Client: One glutamate sits amid a run of arginines at this site, on a loop between two helices of an adenine-specific DNA methyltransferase from Bradyrhizobium. The target sequence is: MTDTDLFEQFFNIAWSVLERMDELGEPNDTSRFLIDNIACMMRRGERRRLLLSNAGIDAYRKRPIRLVS

The starting antibody Fv is: VH: QVQLQESGPGLVKPSETLSLTCTVSGYSSISSYVWGWIRQPPGKGLEWIGSILYEDYADYNPSLKTRVTISVDTSKNQFSLKLSSVTAADTAVYYCARIGHEGGDDDDDDDDEGMIWGQGTMVTVSS VL: QSALTQPPSASGSPGQSVTISCTGTSSDTDWINYVSWYQQHPGKAPKLMIYEVSKRPSGVPDRFSGSKSGNTASLTVSGLQAEDEADYYCSSGADDDVEVFGGGTKLTVL

A model of the two together, with the target as the first chain:
């Protein structure tokens, strides 16, 4: 499985959980946040699907109130 | 403080289904973490059984995958293990655990100590 | 994908240092960055000693340290004490969403 395929799985899992829990913010801001955080964790070597997805969800929940644009 | 406690029958007959529940205290909801089961046959090493994120995303040890199901009951803050068609080889101490730590590489958060274990429950498969 | 290989036993005298190795069989070394080490005394649940190669949880003495080199992670226990006599396991996730434990090392304090 390629890194691109893994990235898509991680993003989709994180998105789906946040959506189910009614925690999604503005879609473009949420997407950008998750993409950046998941990519960062993958560059550090994390490849475990559930743990990486959960780390992305946790980072999103703890994000600064003032979102970057 | 998060605590995990295993519960279920300590004796299971061969060919039947082993069923355990892990009750999680210290969180208002368990749907934000990766939960899992690990077992240890008497005098032997640790074996990961499987992990689950939320209700939908589970991964299982390939050697057990055809016989194992992990599920979550968020209304009770519980998750469970079902292992079908047991034999004597499934005799072990079963631990529930929080598999993942919160926040990835966040070293400043003591809640992110990697795996948190229950105390374990012995399950014997015998006639 | 790969098993984690540990020596079955290790020993040292009080006050000395001992190193326990954990070697992967895969040429992919991403797993090593997420190695954890657990201590287990008889009849008790494992206790996390080291995570992410070299990080210590709160309450673990600094005489427990972790390192990596190539495809091998190492746990070093310095200043050995009688209470360090236990089984030690390394663990990491495999690349394909599989958590793997090493076979365990029985540490004896002589």
């Amino acid at each position: 499985m390629t890194d691109t395929d893994l990235f898509e799985q991680f993003f989709n899992i994180a998105w789906s959980v946040l959506e189910r829990m009614d925690e999604l913010g503005e879609p473009n801001d949420t997407s950008r946040f998750l993409i950046d955080n998941i990519a960062c964790m993958m560059r550090r070597g994390e490849r475990r699907r559930l743990l990486l997805s959960n780390a992305g969800i946790d980072a999103y929940r703890k994000r600064p109130i003032r979102l970057v644009s | 403080q998060v605590q995990l406690q295993e519960s279920g029958p300590g004796l299971v007959k061969p060919s039947e289904t082993l069923s355990l529940t892990c009750t999680v205290s210290g969180y208002s909801s368990i749907s934000s973490y990766v939960w899992g089961w690990i077992r240890q046959p008497p005098g032997k090493g640790l074996e990961w059984i499987g992990s689950i994120l939320y209700e939908d995303y589970a991964d299982y040890n390939p050697s057990l995958k055809t016989r194992v199901t992990i599920s979550v009951d968020t209304s009770k803050n519980q998750f469970s293990l079902k292992l079908s068609s047991v034999t004597a080889a499934d005799t072990a101490v079963y631990y529930c655990a929080r598999i993942g730590h919160e926040g990835g590489d966040d070293d400043d958060d003591d809640d992110d100590e990697g795996m948190i274990w229950g105390q374990g429950t012995m399950v014997t498969v015998s006639s | 994908q790969s098993a984690l290989t540990q020596p079955p036993s290790a020993s040292g005298s009080p006050g000395q240092s001992v190193t326990i190795s954990c070697t992967g069989t895969s040429s992919d070394t991403d797993w090593i960055n997420y190695v954890s080490w657990y201590q287990q005394h008889p009849g008790k649940a494992p206790k996390l000693m080291i995570y992410e190669v070299s990080k210590r949880p709160s309450g673990v003495p600094d005489r427990f340290s972790g390192s990596k080199s190539g495809n091998t992670a190492s746990l070093t226990v310095s200043g050995l004490q009688a209470e360090d006599e236990a089984d030690y396991y390394c663990s990491s996730g495999a690349d394909d969403d599989v958590e793997v434990f090493g076979g365990g090392t029985k540490l004896t304090v002589l």

Consultant: Every structure and outcome here is a computational prediction, judged at the binding interface rather than measured. Numbering is sequential along each chain. Antibody residues are marked heavy or light, and the rest are the target's. That glutamate is E46. At the start, the light chain meets its loop, while the heavy chain covers helical residues including V17, M21 and L50. Each variant builds on the incumbent, the best design so far.

Client: Does E to D at light position 99, in CDR-L3, strengthen, weaken or preserve binding?

Consultant: Preserves it, by this estimate, so the incumbent stays. Both acids form a salt bridge with R48, which apparently accommodates either length.

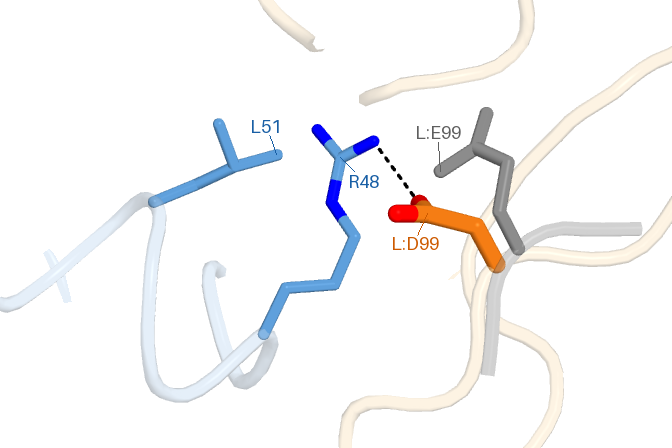
E to D at light position 99 near R48 and L51, with the old side chain gray, the new one orange and target residues blue. Dashes in these pictures mark polar contacts in a single prediction; only those that persist from model to model count as bonds in the text.

Client: Are V to E at heavy position 34, L to F at heavy 53 and D to L at heavy 56 together an upgrade?

Consultant: No, a large predicted downgrade, with no reliable placement on the target. In the incumbent, heavy V34 in CDR-H1 rests against L50, L51 and N54. In CDR-H2, heavy L53 meets L50 and N54, and heavy D56 pairs with R20. Putting charge against leucines, adding bulk or removing a salt bridge could each be responsible.

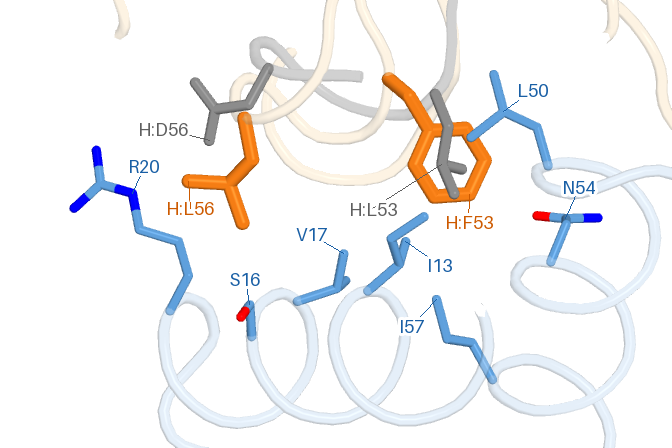
L to F at heavy position 53 and D to L at heavy 56, near R20, L50 and N54.

Client: What is the impact of E to Y at heavy position 102, W to R at light 31 and I to S at light 32?

Consultant: Positive for binding, most likely, and all three carry forward. Heavy E102 in CDR-H3 pairs with K62 but lies near the like-charged D58. Tyrosine gives up both interactions and settles against A55. The two CDR-L1 positions, previously without stable contacts, now graze G45, and light R31 also brushes R44. Relief of repulsion may help, but the credit is shared.

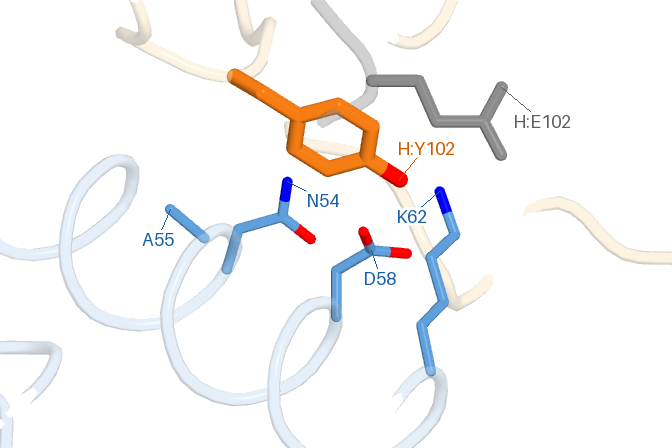
E to Y at heavy position 102 near A55, D58 and K62, with the old binder overlaid on the new pose.

Client: Does binding improve with V to S at heavy position 34, L to F at heavy 53 and I to H at heavy 99?

Consultant: No, predicted binding declines sharply, and no trustworthy pose emerges. Heavy I99 in CDR-H3 has no stable contact to lose, but the other two cover the patch around L50. Serine offers less nonpolar surface and phenylalanine may crowd the patch, though neither is tested alone.

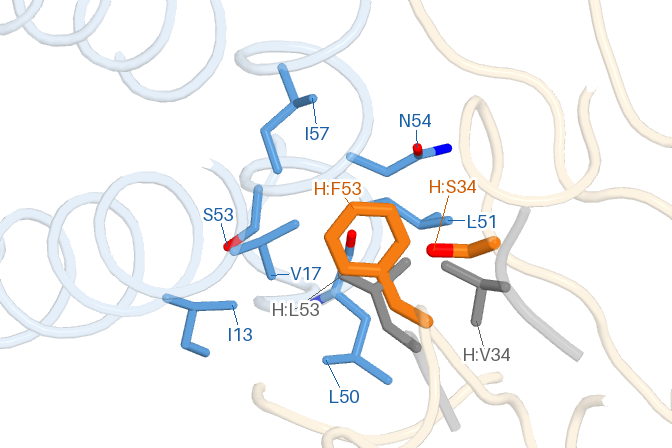
L to F at heavy position 53 and V to S at heavy 34, near L50, L51 and N54.

Client: What do Y to K at heavy position 57 and S to E at light 32 do to binding?

Consultant: They weaken it in the model. Heavy Y57 in CDR-H2 lies against I13 and V17. Lysine keeps only I13 and brings positive charge near R20, a plausible penalty. Light E32, meanwhile, loses the serine's faint contact with G45.

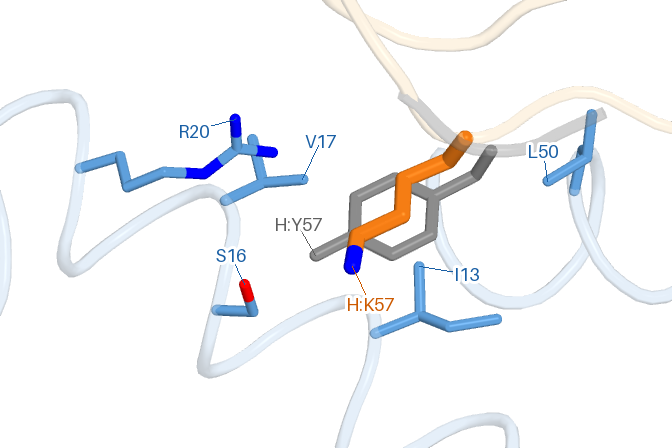
Y to K at heavy position 57, near I13, V17 and R20.

Client: Is binding lower or higher after G to Y at light position 93 and D to Y at light 97?

Consultant: Lower, as predicted. In CDR-L3, light Y93 leans on R48, which glycine only skims. But light D97 holds R49 through packing, a salt bridge and a hydrogen bond to its backbone, whereas tyrosine hardly reaches it. That loss probably outweighs the new packing.

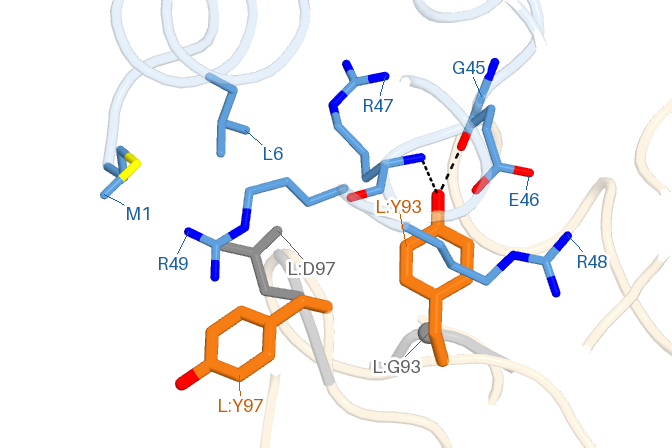
D to Y at light position 97 and G to Y at light 93, near R48 and R49.

Client: Do I to S at heavy position 30 and Y to W at light 34 strengthen, weaken or preserve binding?

Consultant: They strengthen it, by this estimate, and both join the incumbent. In CDR-L1, tryptophan keeps the tyrosine's packing on R44 and E46, loses G45 and adds a hydrogen bond to E46. Heavy S30 only brushes D58, R61 and K62, where isoleucine has no stable contact. However, its CDR-H1 neighbours, heavy S29, S31 and S32, gain hydrogen bonds to R61, K62 and D58 respectively. Either change could drive the gain.

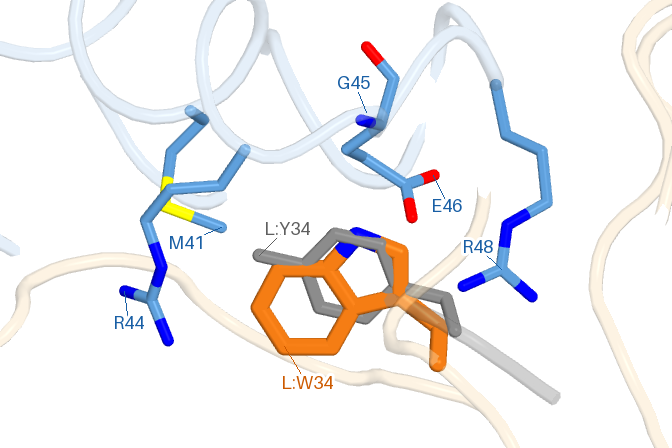
Y to W at light position 34, near R44, G45 and E46.

Client: Is S to F at heavy position 32, with E to D at heavy 55, an upgrade?

Consultant: No, it's a predicted downgrade. Heavy S32 hydrogen-bonds to N54 and D58 and nestles against I57. Phenylalanine swaps all that for packing on V17 and M21. Either acid at heavy 55, in CDR-H2, pairs with R20, so the lost serine looks the likelier cause.

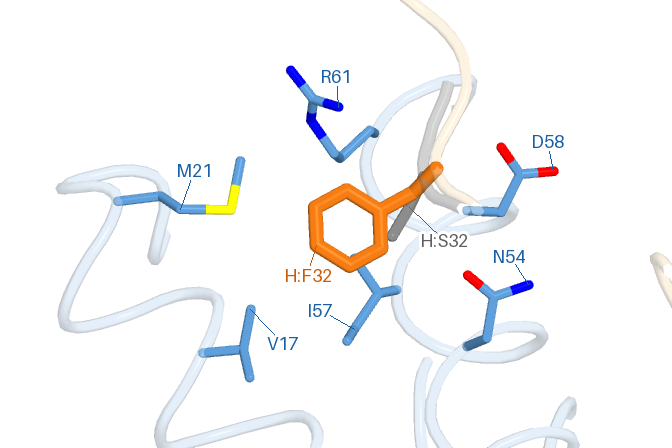
S to F at heavy position 32, near V17, M21, N54 and D58.

Client: How would you describe the impact of L to Y at heavy position 53 and Y to W at heavy 57?

Consultant: Negative for binding, most likely. Heavy Y53 keeps the leucine's contacts and adds I13, while heavy W57 keeps the tyrosine's packing but loses its hydrogen bond to S16. The CDR-H1 bonds to D58, R61 and K62 also go, suggesting that the larger rings shift the fit.

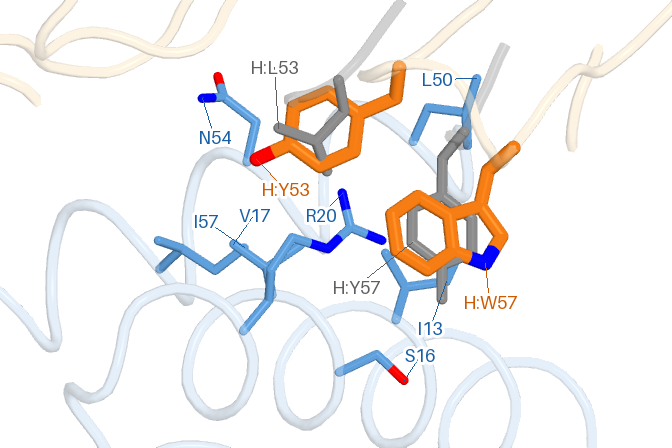
L to Y at heavy position 53 and Y to W at heavy 57, near I13, S16 and L50.

Client: Does N to D at light position 33 improve binding over the incumbent?

Consultant: Yes, modelled binding improves, and this becomes the incumbent. The CDR-L1 asparagine only grazes R44. Aspartate packs against it, forms a salt bridge and makes a backbone-to-backbone hydrogen bond, while light W34 also bonds to the R44 backbone. Adding charge at nearly constant size seems to secure the loop.

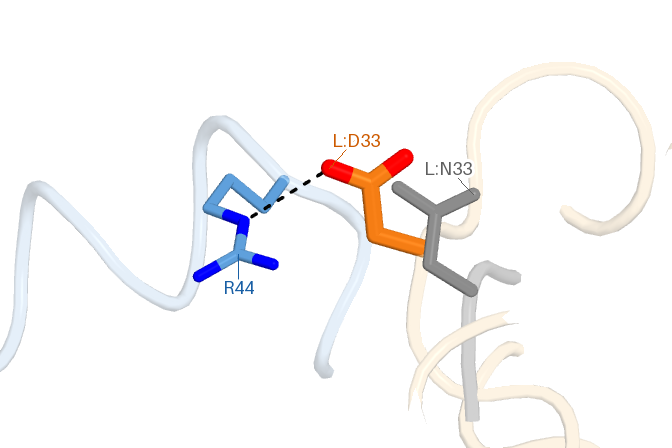
N to D at light position 33, beside R44.

Client: What do L to Y at heavy position 53 and I to F at heavy 99 do?

Consultant: They weaken predicted binding. Heavy 99 now contacts L51 with either side chain. Heavy Y53 adds I13 and S53, but CDR-H1 again loses bonds to R61 and K62. Both variants with this tyrosine share that loss, which implicates it without isolating it.

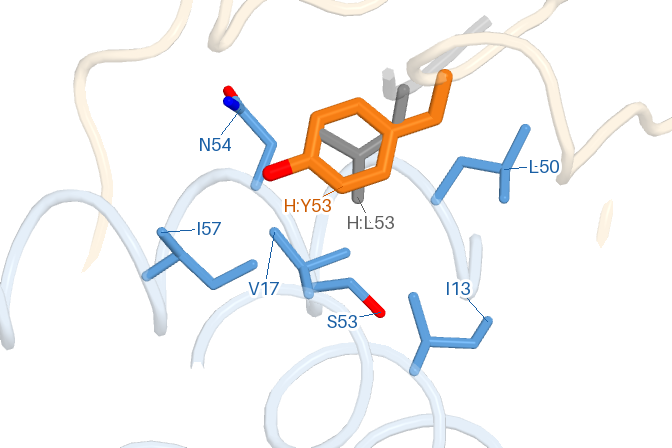
L to Y at heavy position 53, near I13, L50, S53 and I57.

Client: Is binding lower or higher after S to I at heavy position 32?

Consultant: Lower, in the prediction. Isoleucine reaches M21 but loses the serine's backbone hydrogen bonds to N54 and D58. Heavy S29 and S31 lose theirs too, although heavy S30 gains one to R61. As with phenylalanine, a bulky nonpolar group seems to unseat this loop.

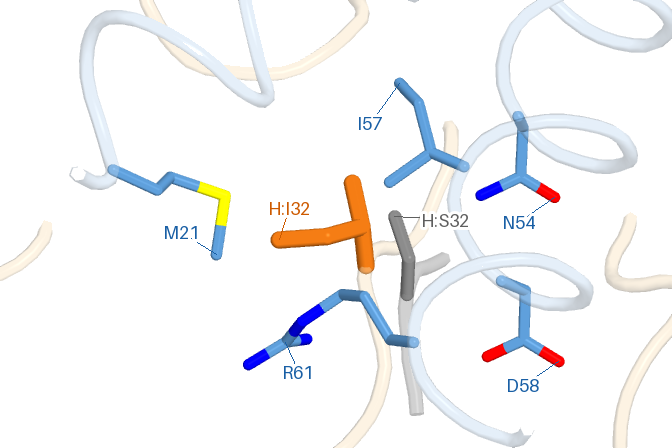
S to I at heavy position 32, near M21, N54 and D58.

Client: Does Y to F at heavy position 33 strengthen, weaken or preserve binding?

Consultant: Weakens, by this estimate. Both residues bond to N54 through the backbone. Heavy S29 and S31 lose backbone bonds to R61, but the contacts don't explain why removing the hydroxyl has that effect.

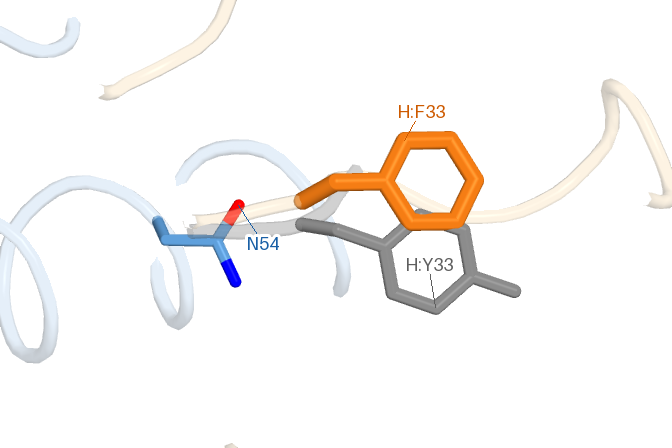
Y to F at heavy position 33, beside N54.

Client: Is Y to L at heavy position 54 an upgrade?

Consultant: No, a computed downgrade. This CDR-H2 tyrosine spans V17 and M21, whereas leucine reaches only V17. The broad ring probably covers this nonpolar helix face better.

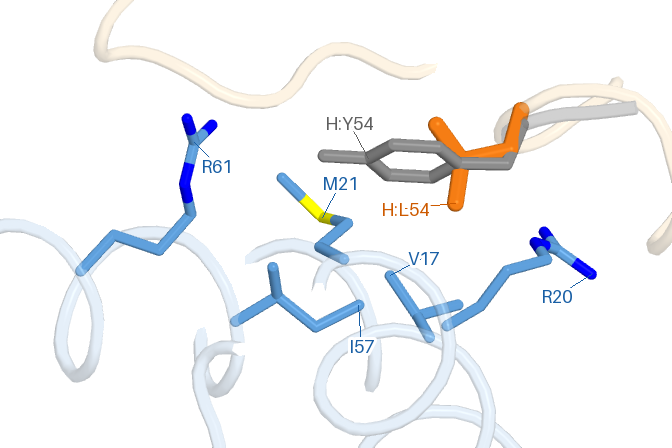
Y to L at heavy position 54, near V17, R20 and M21.

Client: What is the impact of G to W at heavy position 100 and D to L at light 33?

Consultant: Negative for binding, most likely. In CDR-H3, tryptophan only skims L51, as glycine does. Light L33 rests on G45, giving up the aspartate's salt bridge and backbone bond with R44. Heavy Y102 picks up R44, apparently without compensating. This fits the earlier gain from aspartate.

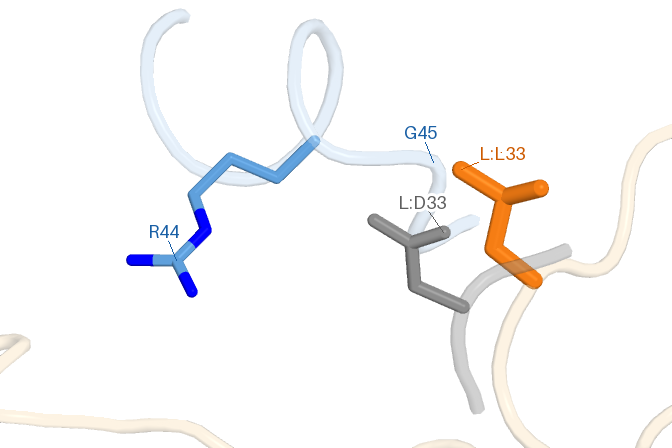
D to L at light position 33 near R44 and G45, with the old binder overlaid on the new pose.

Client: Does binding improve with I to R at heavy position 99, S to T at light 32 and D to T at light 95?

Consultant: No, predicted binding is on a par, so the incumbent stays. Light T32 turns a faint contact into packing and a hydrogen bond to the G45 backbone. Heavy R99 keeps L51 but sits near the like-charged R48. Light T95 in CDR-L3 still grazes R47, though no longer R48. Gains and losses may cancel.

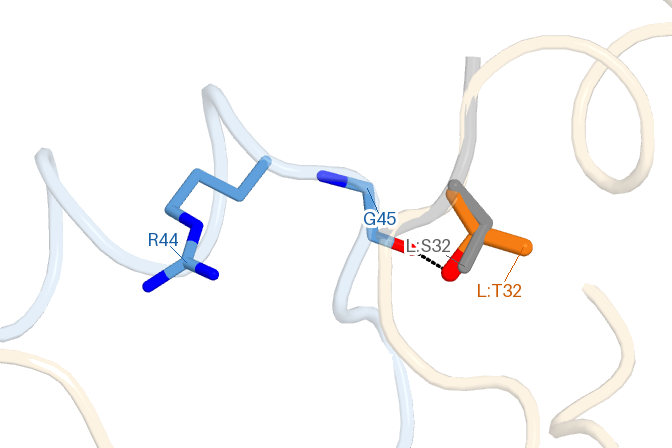
S to T at light position 32, near R44 and G45.

Client: What does S to L at heavy position 31 do to binding?

Consultant: It weakens it in the model. Serine hydrogen-bonds to K62 and, through its backbone, to R61. Leucine makes no lasting contact, and heavy S29 and S32 lose their backbone bonds too. These interactions seem to depend on one another.

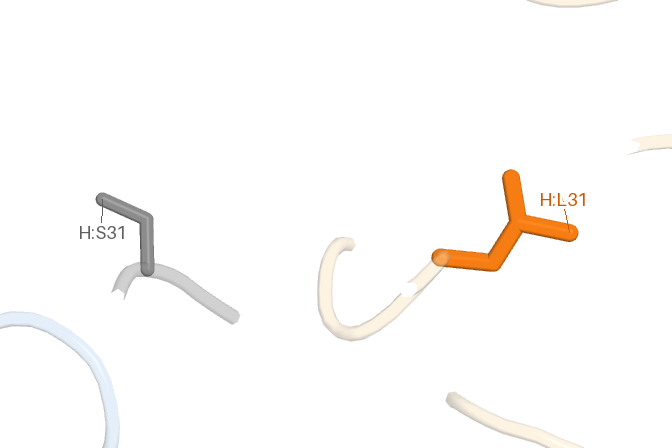
S to L at heavy position 31, with the old binder overlaid on the new pose and no target residue close enough to draw.

Client: Which design is best overall?

Consultant: The one with heavy S30 and Y102 and light R31, S32, D33 and W34. Its predicted binding is far better than the starting design's, with moderate confidence in the interface. Its sequence is: VH: QVQLQESGPGLVKPSETLSLTCTVSGYSSSSSYVWGWIRQPPGKGLEWIGSILYEDYADYNPSLKTRVTISVDTSKNQFSLKLSSVTAADTAVYYCARIGHYGGDDDDDDDDEGMIWGQGTMVTVSS VL: QSALTQPPSASGSPGQSVTISCTGTSSDTDRSDWVSWYQQHPGKAPKLMIYEVSKRPSGVPDRFSGSKSGNTASLTVSGLQAEDEADYYCSSGADDDVEVFGGGTKLTVL

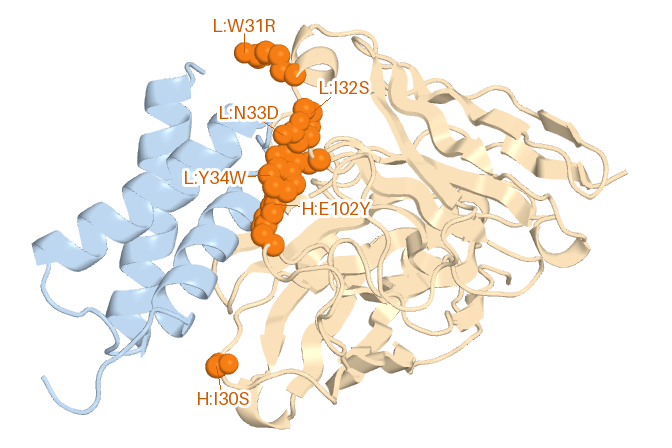
The whole final complex, with the target pale blue, the binder pale orange and side chains that differ from the start as orange spheres.

Client: What does this target want from a binder?

Consultant: The predictions favor acids facing its arginines: light D33 at R44, light D97 at R49, either acid at light 99 for R48, and heavy D56 at R20. They favor aromatics on its nonpolar surfaces, with heavy Y54 over V17 and M21, heavy Y57 over I13 and V17, and heavy Y102 and light W34 around M41. Modest aliphatic residues, heavy V34 and L53, appear to suit the L50 patch. Along N54, D58, R61 and K62, the predictions favor a serine-rich, hydrogen-bonding CDR-H1 that retains heavy Y33.

They disfavor bulky nonpolar residues at heavy 31 and 32. Judging from combined changes, it is also best to avoid rings at heavy 53, positive charge near R20, and trading salt bridges for nonpolar side chains at R44 or R49.